Biochemist: The target is an acyl carrier protein from Paenibacillus.

Its sequence is: MDIGNQVRMLMSVDGCGILQAGEIQDTRTLYDIGLDSLRFMELVILLEERFGIELPDDILEVEPETMVSDIIGAVEACLIKKREQSSYGLTGDEANG

The starting minibinder is: SSSHLMRIIIELIAKLLELVEEFKRTDGDDDVSEKIRKKIKSYVRVVRRYIRIAARRNDPESEYEREILKDLLDDMDEVIQ

The two are predicted to dock like this:
């Protein structure tokens, strides 16, 4: 399943939000889609549980201009880091060669 | 800012207190109790992160409030164990 679709579902009435998932577009702000501070904390919990990640503090300090795409991007970045951390040395840091 | 974060933290604590009261009304032994306990644990973890962020902002005006709120979170963890 597409990461963006999963995040938008969790922002919707099917998760912590007030809109249908189809109304949640990447360029809308979290404020615009009705996520107050309590709903945003619920979103953080849902995302961290769903994806097995820890979102960075900068995301938790949400700004008025924070967009849906910013959250999706943060989730994707965390998943990339998680995959890299679980990658055990097959390429070896033997770049000298 | 820091005072905005404190307002958020206080709102979240009020919600947590409601959940802790709900937990106290449960049997303590069933699936409903365990579901509520896990939700409280998750919320406590996030609120502690908000308190840490507020402390990093080095706002001495809210230091006393932050200590009281940390003590409340500790009490909640104790209740739900």
């Amino acid at each position: 399943m597409d990461i963006g679709n999963q995040v938008r579902m969790l922002m919707s009435v099917d998760g912590c939000g007030i809109l249908q998932a189809g109304e949640i577009q990447d360029t809308r702000t979290l404020y615009d889609i009705g996520l107050d501070s309590l709903r945003f904390m619920e979103l953080v919990i849902l995302l961290e549980e769903r994806f097995g990640i820890e979102l960075p503090d900068d995301i938790l300090e949400v700004e008025p201009e924070t967009m849906v795409s910013d959250i999706i991007g943060a989730v994707e970045a965390c998943l990339i880091k998680k995959r890299e951390q679980s990658s055990y040395g097959l390429t070896g840091d033997e770049a000298n060669g | 800012s820091s005072s905005h974060l404190m307002r958020i933290i206080i709102e979240l604590i009020a919600k947590l207190l409601e959940l802790v009261e709900e937990f106290k009304r449960t049997d303590g032994d069933d699936d409903v109790s365990e579901k509520i306990r896990k939700k409280i644990k998750s919320y406590v973890r996030v609120v502690r992160r908000y308190i840490r962020i507020a402390a990093r902002r080095n706002d001495p005006e809210s230091e006393y409030e932050r200590e009281i709120l940390k003590d409340l979170l500790d009490d909640m963890d104790e209740v739900i164990q």

Structural biologist: Every structure and binding outcome here is a computed prediction, with no measurement behind it.

Biochemist: The first trial is I8N+L12G+E65F. Does it gain or lose affinity compared with the starting design?

Structural biologist: It gains predicted affinity and becomes the current lead. In binder helix 1, Ile8 rests against target Ser37, whereas Asn8 hydrogen-bonds to that serine and contacts target Met41. Gly12 gives up most of Leu12's packing against target Leu38 and Met41. Position 65, in binder helix 3, makes no lasting contact either way. A polar partner may suit the serine, but no single replacement can take the credit.

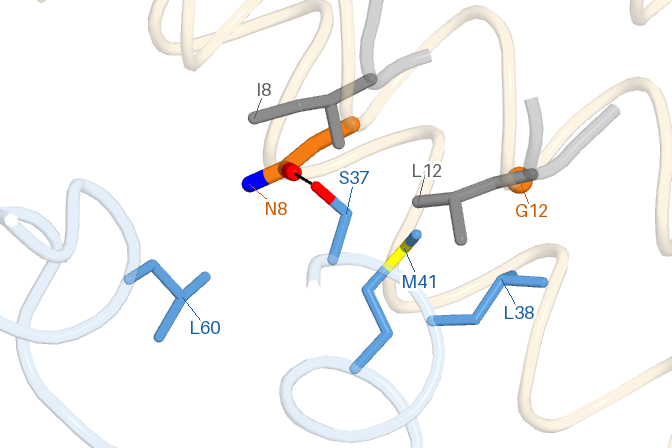
I8N+L12G beside target Ser37, Leu38 and Met41, with old side chains gray, new ones orange and target residues blue. Only one of the repeated predictions is pictured each time, with dashes for its possible hydrogen bonds; the description keeps to bonds found in a majority of the models.

Biochemist: Does adding R7N+E11F+R49Y make that lead a weaker binder?

Structural biologist: Yes, much weaker in the prediction. Arg49, in binder helix 2, forms salt bridges with target Glu48, Glu54 and Asp57 and hydrogen-bonds to the target's Leu55 backbone. Tyr49 loses these, bonding to target Glu61 instead, and the binder shifts. Its Phe11 spreads over target Leu38, Met41 and Glu42, while position 7 stays marginal. Losing a positive charge beside an acidic patch is the likely cost.

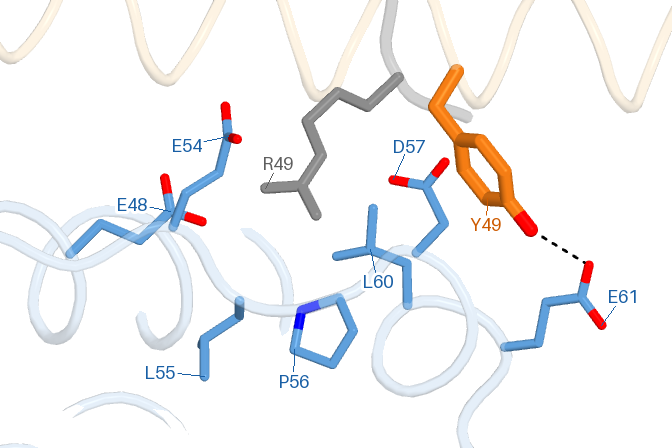
R49Y among target Glu48, Glu54, Asp57 and Glu61.

Biochemist: What does K15R+R45S+R49L do to affinity?

Structural biologist: It sharply reduces predicted affinity. In the current lead, Lys15 only grazes target Leu38, but Arg45 and Arg49 both pair with target Glu48. Serine and leucine cannot supply that charge, which may explain the drop. The variant has no reliable placement, so its contacts are unknown.

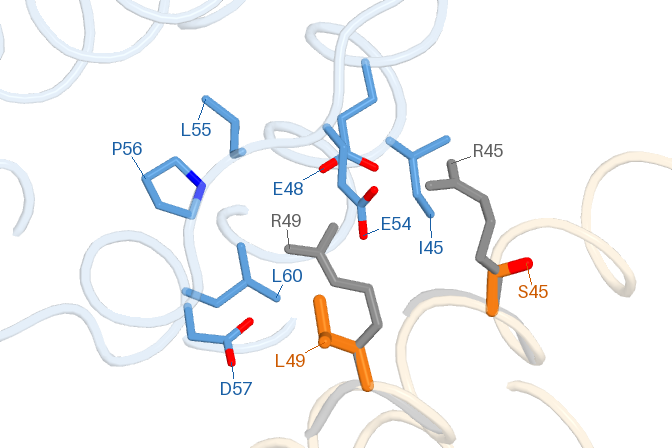
R45S+R49L laid onto the earlier design's pose, near target Glu48, Glu54 and Asp57.

Biochemist: Does the E11D variant gain or lose affinity?

Structural biologist: Neither; predicted affinity is about the same, and the current lead stays. Binder Glu11 lies against target Leu38. The shorter Asp11 hydrogen-bonds to target Ser37, but binder Asn8 loses its own bond there, so the exchange may cancel out.

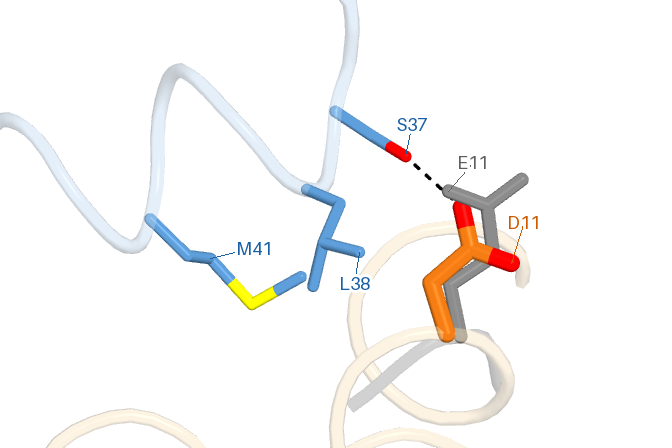
E11D beside target Ser37, Leu38 and Met41.

Biochemist: Is the binder weaker with L5K+R7N+I53Y?

Structural biologist: Yes, it is predicted to be far weaker. Ile53, in binder helix 2, sits against target Asp57, Leu60 and Glu61; Tyr53 loses the leucine. Binder Lys5 reaches target Glu61 and Asn7 has no stable contact. The links from binder Ser42 to target Glu49 and binder Arg57 to target Glu61 also disappear. The bulky ring may fit poorly, though this trial does not isolate it.

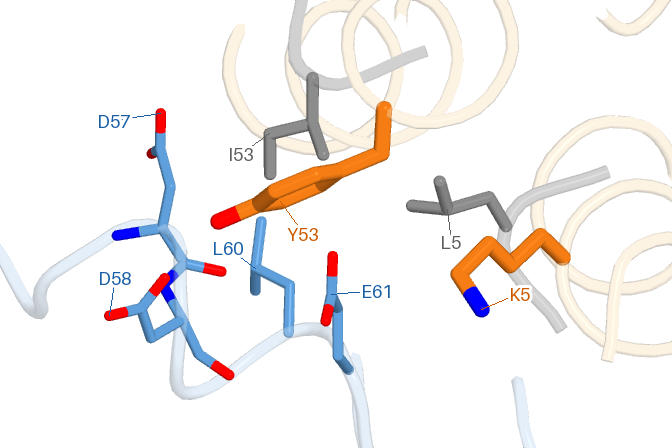
L5K+I53Y near target Asp57, Leu60 and Glu61.

Biochemist: How does R45K+Y50F+R57G affect affinity?

Structural biologist: It greatly lowers the computed affinity. Binder Phe50 keeps Tyr50's packing against target Met41 and Leu60 and adds target Phe40, but lacks the hydroxyl that bonds to the Leu60 backbone. Binder Lys45 and Gly57 lose the salt bridges to target Glu48 and Glu61, respectively. Extra nonpolar contact apparently cannot repay these combined polar losses.

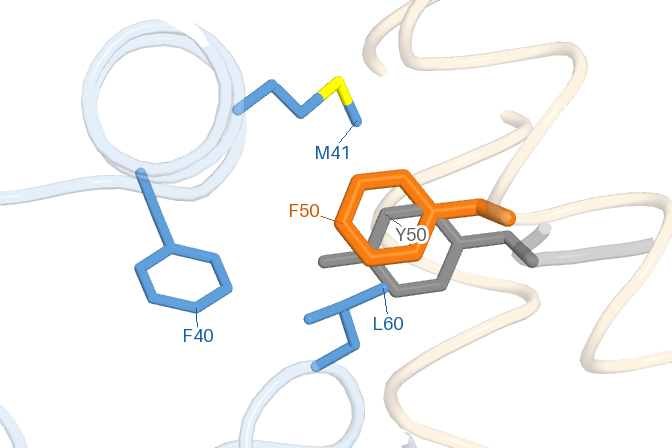
Y50F with target Phe40, Met41 and Leu60.

Biochemist: Is affinity gained or lost with R56H?

Structural biologist: Neither; it is roughly conserved in the model. Arg56, in binder helix 2, forms a salt bridge with target Asp57, while His56 has no persistent partner. That bridge seems dispensable, perhaps because binder Arg49 also engages the aspartate. The current lead keeps Arg56.

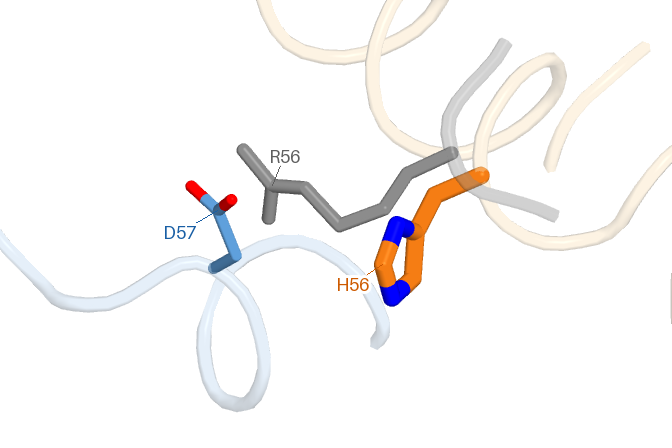
R56H opposite target Asp57.

Biochemist: Does H4M weaken binding?

Structural biologist: No, predicted binding is about equivalent, and the replacement is not kept. His4, early in binder helix 1, leans on target Pro64. Met4 only brushes target Val62, and binder Ile53 loses contact with target Leu60. Neither lost contact appears essential here.

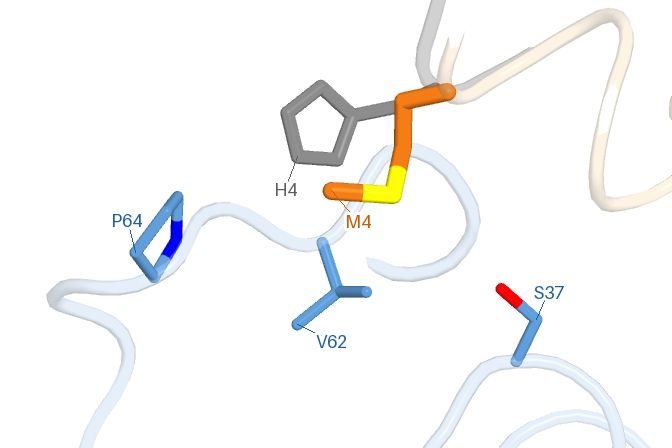
H4M near target Val62 and Pro64.

Biochemist: What does I53M do to affinity?

Structural biologist: It leaves predicted affinity essentially alone, so Ile53 stays in the binder. Methionine covers the same target residues, Asp57, Leu60 and Glu61, and binder Arg7 settles against target Ser37. A flexible nonpolar chain seems an adequate stand-in for isoleucine.

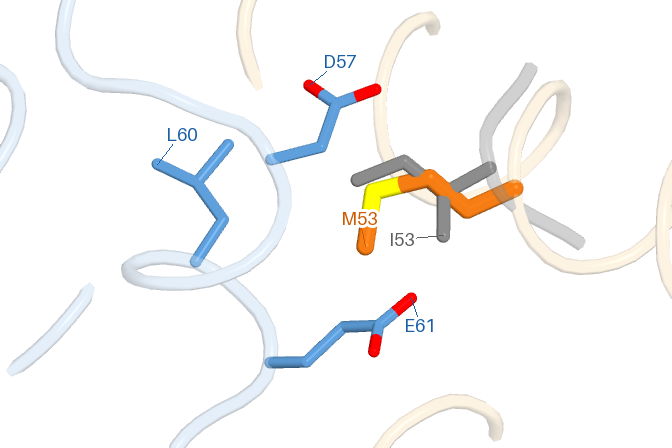
I53M against target Asp57, Leu60 and Glu61.

Biochemist: Does Y50R+I53M+R56L gain or lose affinity against the current lead?

Structural biologist: It loses a great deal of predicted affinity. No dependable bound arrangement emerges, so I cannot describe new contacts. The binder gives up Tyr50's ring against target Met41 and Leu60, and Arg56's charge beside target Asp57. Since I53M and a different replacement of Arg56 are each tolerated alone, suspicion falls on Y50R.

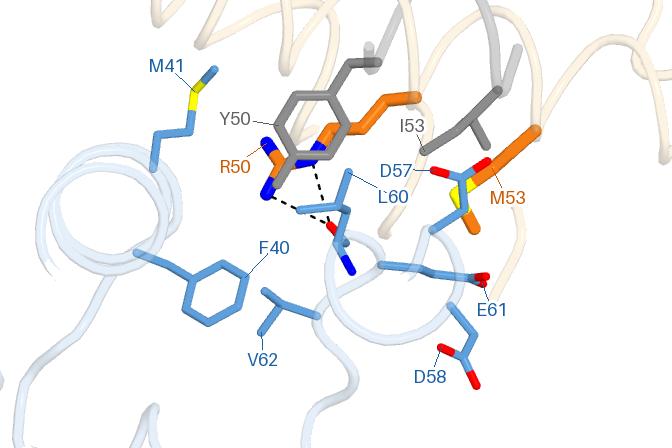
Y50R+I53M with target Met41, Asp57, Leu60 and Glu61.

Biochemist: Does Y43F make it a weaker binder?

Structural biologist: Not weaker, just comparable in the prediction. Tyr43, in binder helix 2, hydrogen-bonds to target Glu42 and touches target Ile45. Phe43 instead meets target Met41, and that nonpolar contact may offset the missing hydroxyl. The current lead retains tyrosine.

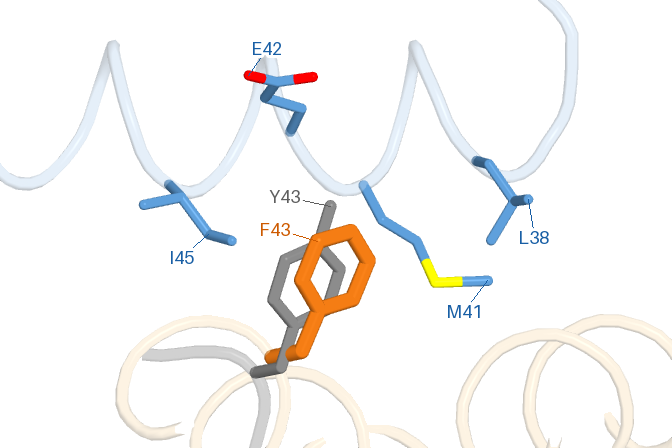
Y43F beside target Met41, Glu42 and Ile45.

Biochemist: What happens to affinity with R49P?

Structural biologist: It is predicted to fall steeply, and the binder cannot be placed with confidence. Proline cannot reproduce Arg49's salt bridges or its hydrogen bond to the target's Leu55 backbone. It also tends to disrupt helices, so the damage may reflect both lost contacts and a distorted binder helix 2.

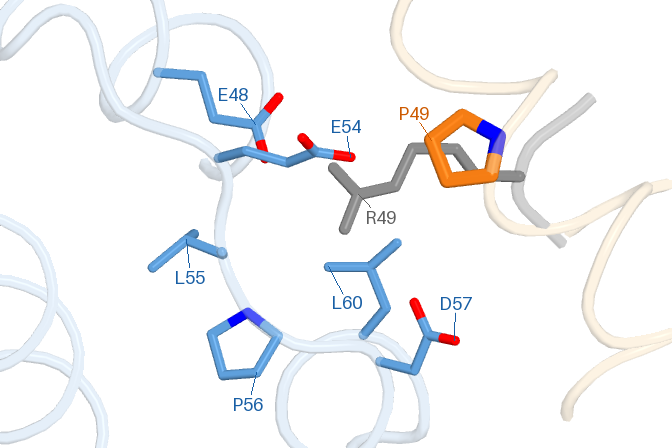
R49P overlaid on the earlier design's pose, near target Glu48, Glu54, Leu55 and Asp57.

Biochemist: Does Y50R alone gain or lose affinity?

Structural biologist: It loses heavily in the prediction. Binder Arg50 still hydrogen-bonds to the target's Leu60 backbone, but the ring's packing against target Met41 and Leu60 is gone. Binder Tyr43 picks up target Met41, while binder Ser42 loses its bond to target Glu49. I infer that the backbone bond is not enough, and that this hydrophobic patch prefers a ring to a charge.

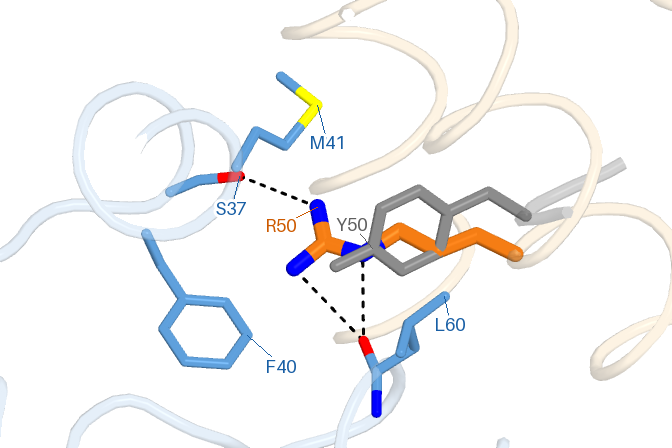
Y50R beside target Phe40, Met41 and Leu60.

Biochemist: Is binding weaker with L5F+Y43F+I53D?

Structural biologist: Yes, modelled binding is much weaker. Binder Asp53 loses isoleucine's contacts with target Leu60 and Glu61 and puts a negative charge beside target Asp57. Binder Phe5 meets target Glu61, binder Phe43 lies across target Leu38, Met41 and Glu42, and binder Glu11 bonds to target Ser37. With Y43F neutral alone, repulsion at position 53 is plausible, though L5F could contribute.

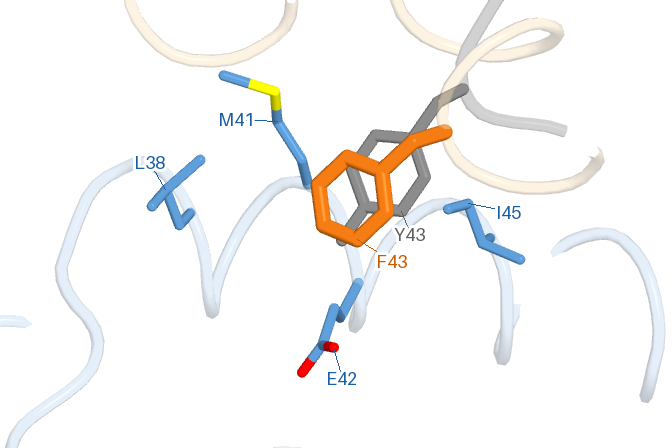
Y43F among target Leu38, Met41, Glu42 and Ile45.

Biochemist: What does S1N+R49N+I53K do to affinity?

Structural biologist: It reduces expected affinity severely, leaving no trustworthy complex to inspect. In the current lead, Ser1 hardly reaches target Glu61 and Glu63, so losing binder Arg49's salt bridges and Ile53's nonpolar surface probably matters more. A positive charge at position 53 does not rescue this combination.

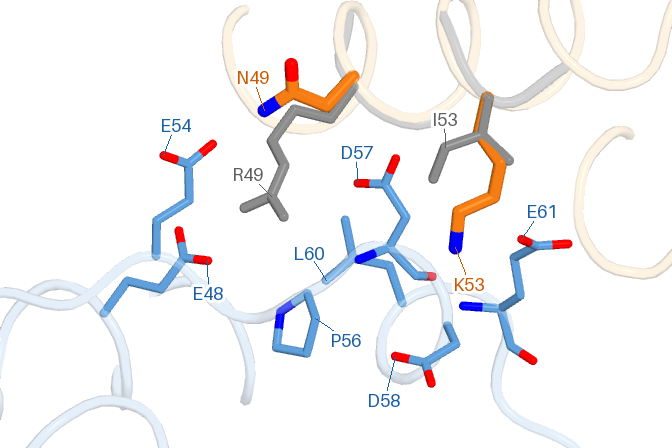
R49N+I53K laid onto the earlier design's pose, near target Glu48, Glu54, Asp57 and Glu61.

Biochemist: Does the V46L variant gain or lose affinity?

Structural biologist: It gains predicted affinity and becomes the current lead. Val46, in binder helix 2, contacts target Met41 and Ile45. Leu46 keeps both and also reaches target Val44 and Leu60, suggesting that the longer chain fills this hydrophobic patch more completely. Meanwhile, target Glu49 trades its hydrogen bond with binder Ser42 for a salt bridge with binder Lys38.

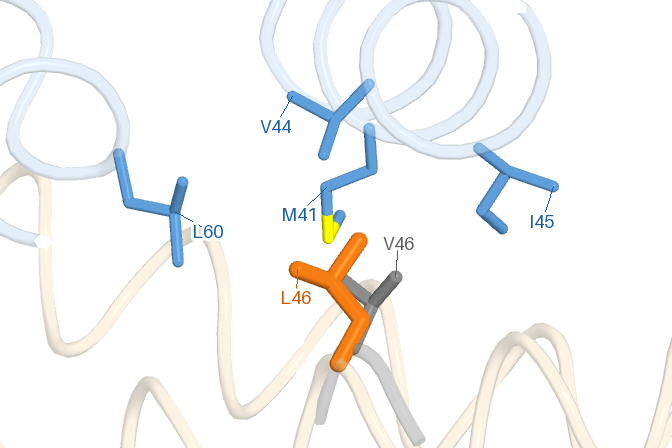
V46L among target Met41, Val44, Ile45 and Leu60.

Biochemist: Does R66A weaken this new lead?

Structural biologist: No, computed binding is much the same, and the replacement is not carried forward. Position 66 lies in binder helix 3, where neither side chain holds a contact with the target. Binder Ser42 regains its bond to target Glu49, without evident benefit.

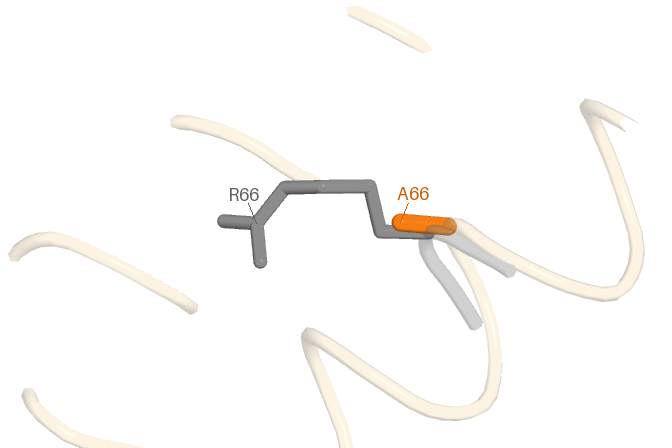
R66A, with no target residue close enough to draw.

Biochemist: What is the effect of L46M+R49E+R57K on affinity?

Structural biologist: It reduces predicted affinity. Binder Met46 keeps leucine's partners, and binder Lys57 preserves the bridge to target Glu61. Binder Glu49 still touches target Leu60, but loses arginine's links to target Glu48, Glu54 and Leu55 and sits near the like charge of target Asp57. Nearby packing rearranges, and binder Lys38 loses its salt bridge. Charge reversal is the likeliest cause, though the contacts do not explain why the drop is milder than in other trials replacing Arg49.

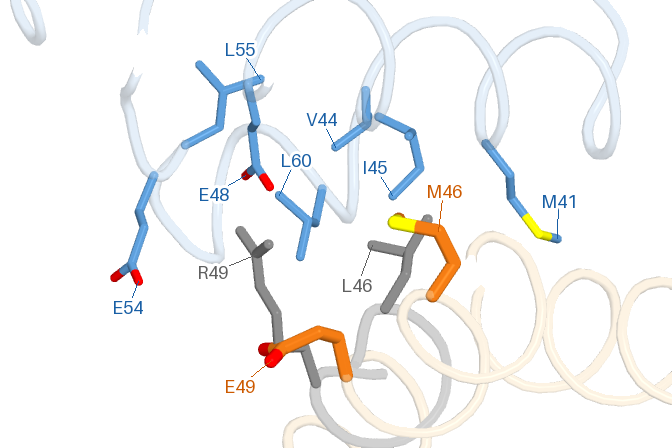
L46M+R49E with target Met41, Val44, Glu48, Glu54 and Leu60.

Biochemist: Which design comes out best overall?

Structural biologist: The one carrying I8N+L12G+V46L+E65F. It has a confidently modelled interface and is predicted to bind far better than the start.

Its sequence is: SSSHLMRNIIEGIAKLLELVEEFKRTDGDDDVSEKIRKKIKSYVRLVRRYIRIAARRNDPESEYFREILKDLLDDMDEVIQ

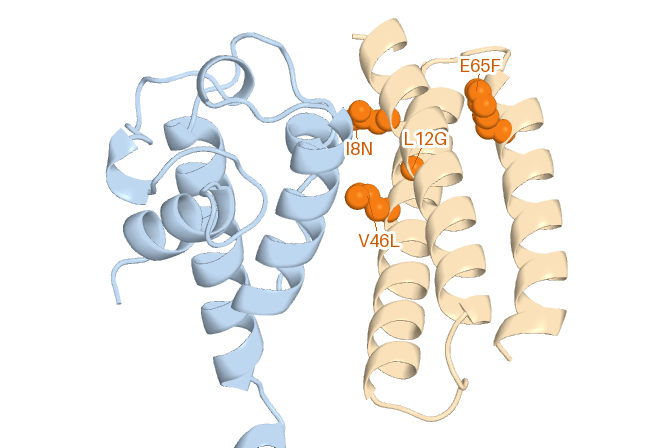
The whole final complex, with the target pale blue, the binder pale orange and side chains that differ from the start as orange spheres.

Biochemist: What does this target want from a binder?

Structural biologist: The predictions favor a helix that covers the target's hydrophobic Met41, Val44, Ile45 and Leu60 and offers positive charge to the acidic rim. On the binder, that means leucine over valine at 46, tyrosine at 50 for ring packing plus a backbone hydrogen bond, and isoleucine or methionine at 53. Arginine is favored at 49, facing target Glu48 and Glu54; every trial replacing it fares worse, although only proline is tried alone. Binder Asn8, facing target Ser37, is favored as part of a set with Gly12 and Phe65.

Binder positions 4, 11, 43, 56 and 66 tolerate the single replacements tried. The predictions argue against proline at 49 and arginine at 50 and, less directly, against tyrosine or lysine at 53 and acidic side chains at 49 or 53, next to target Asp57.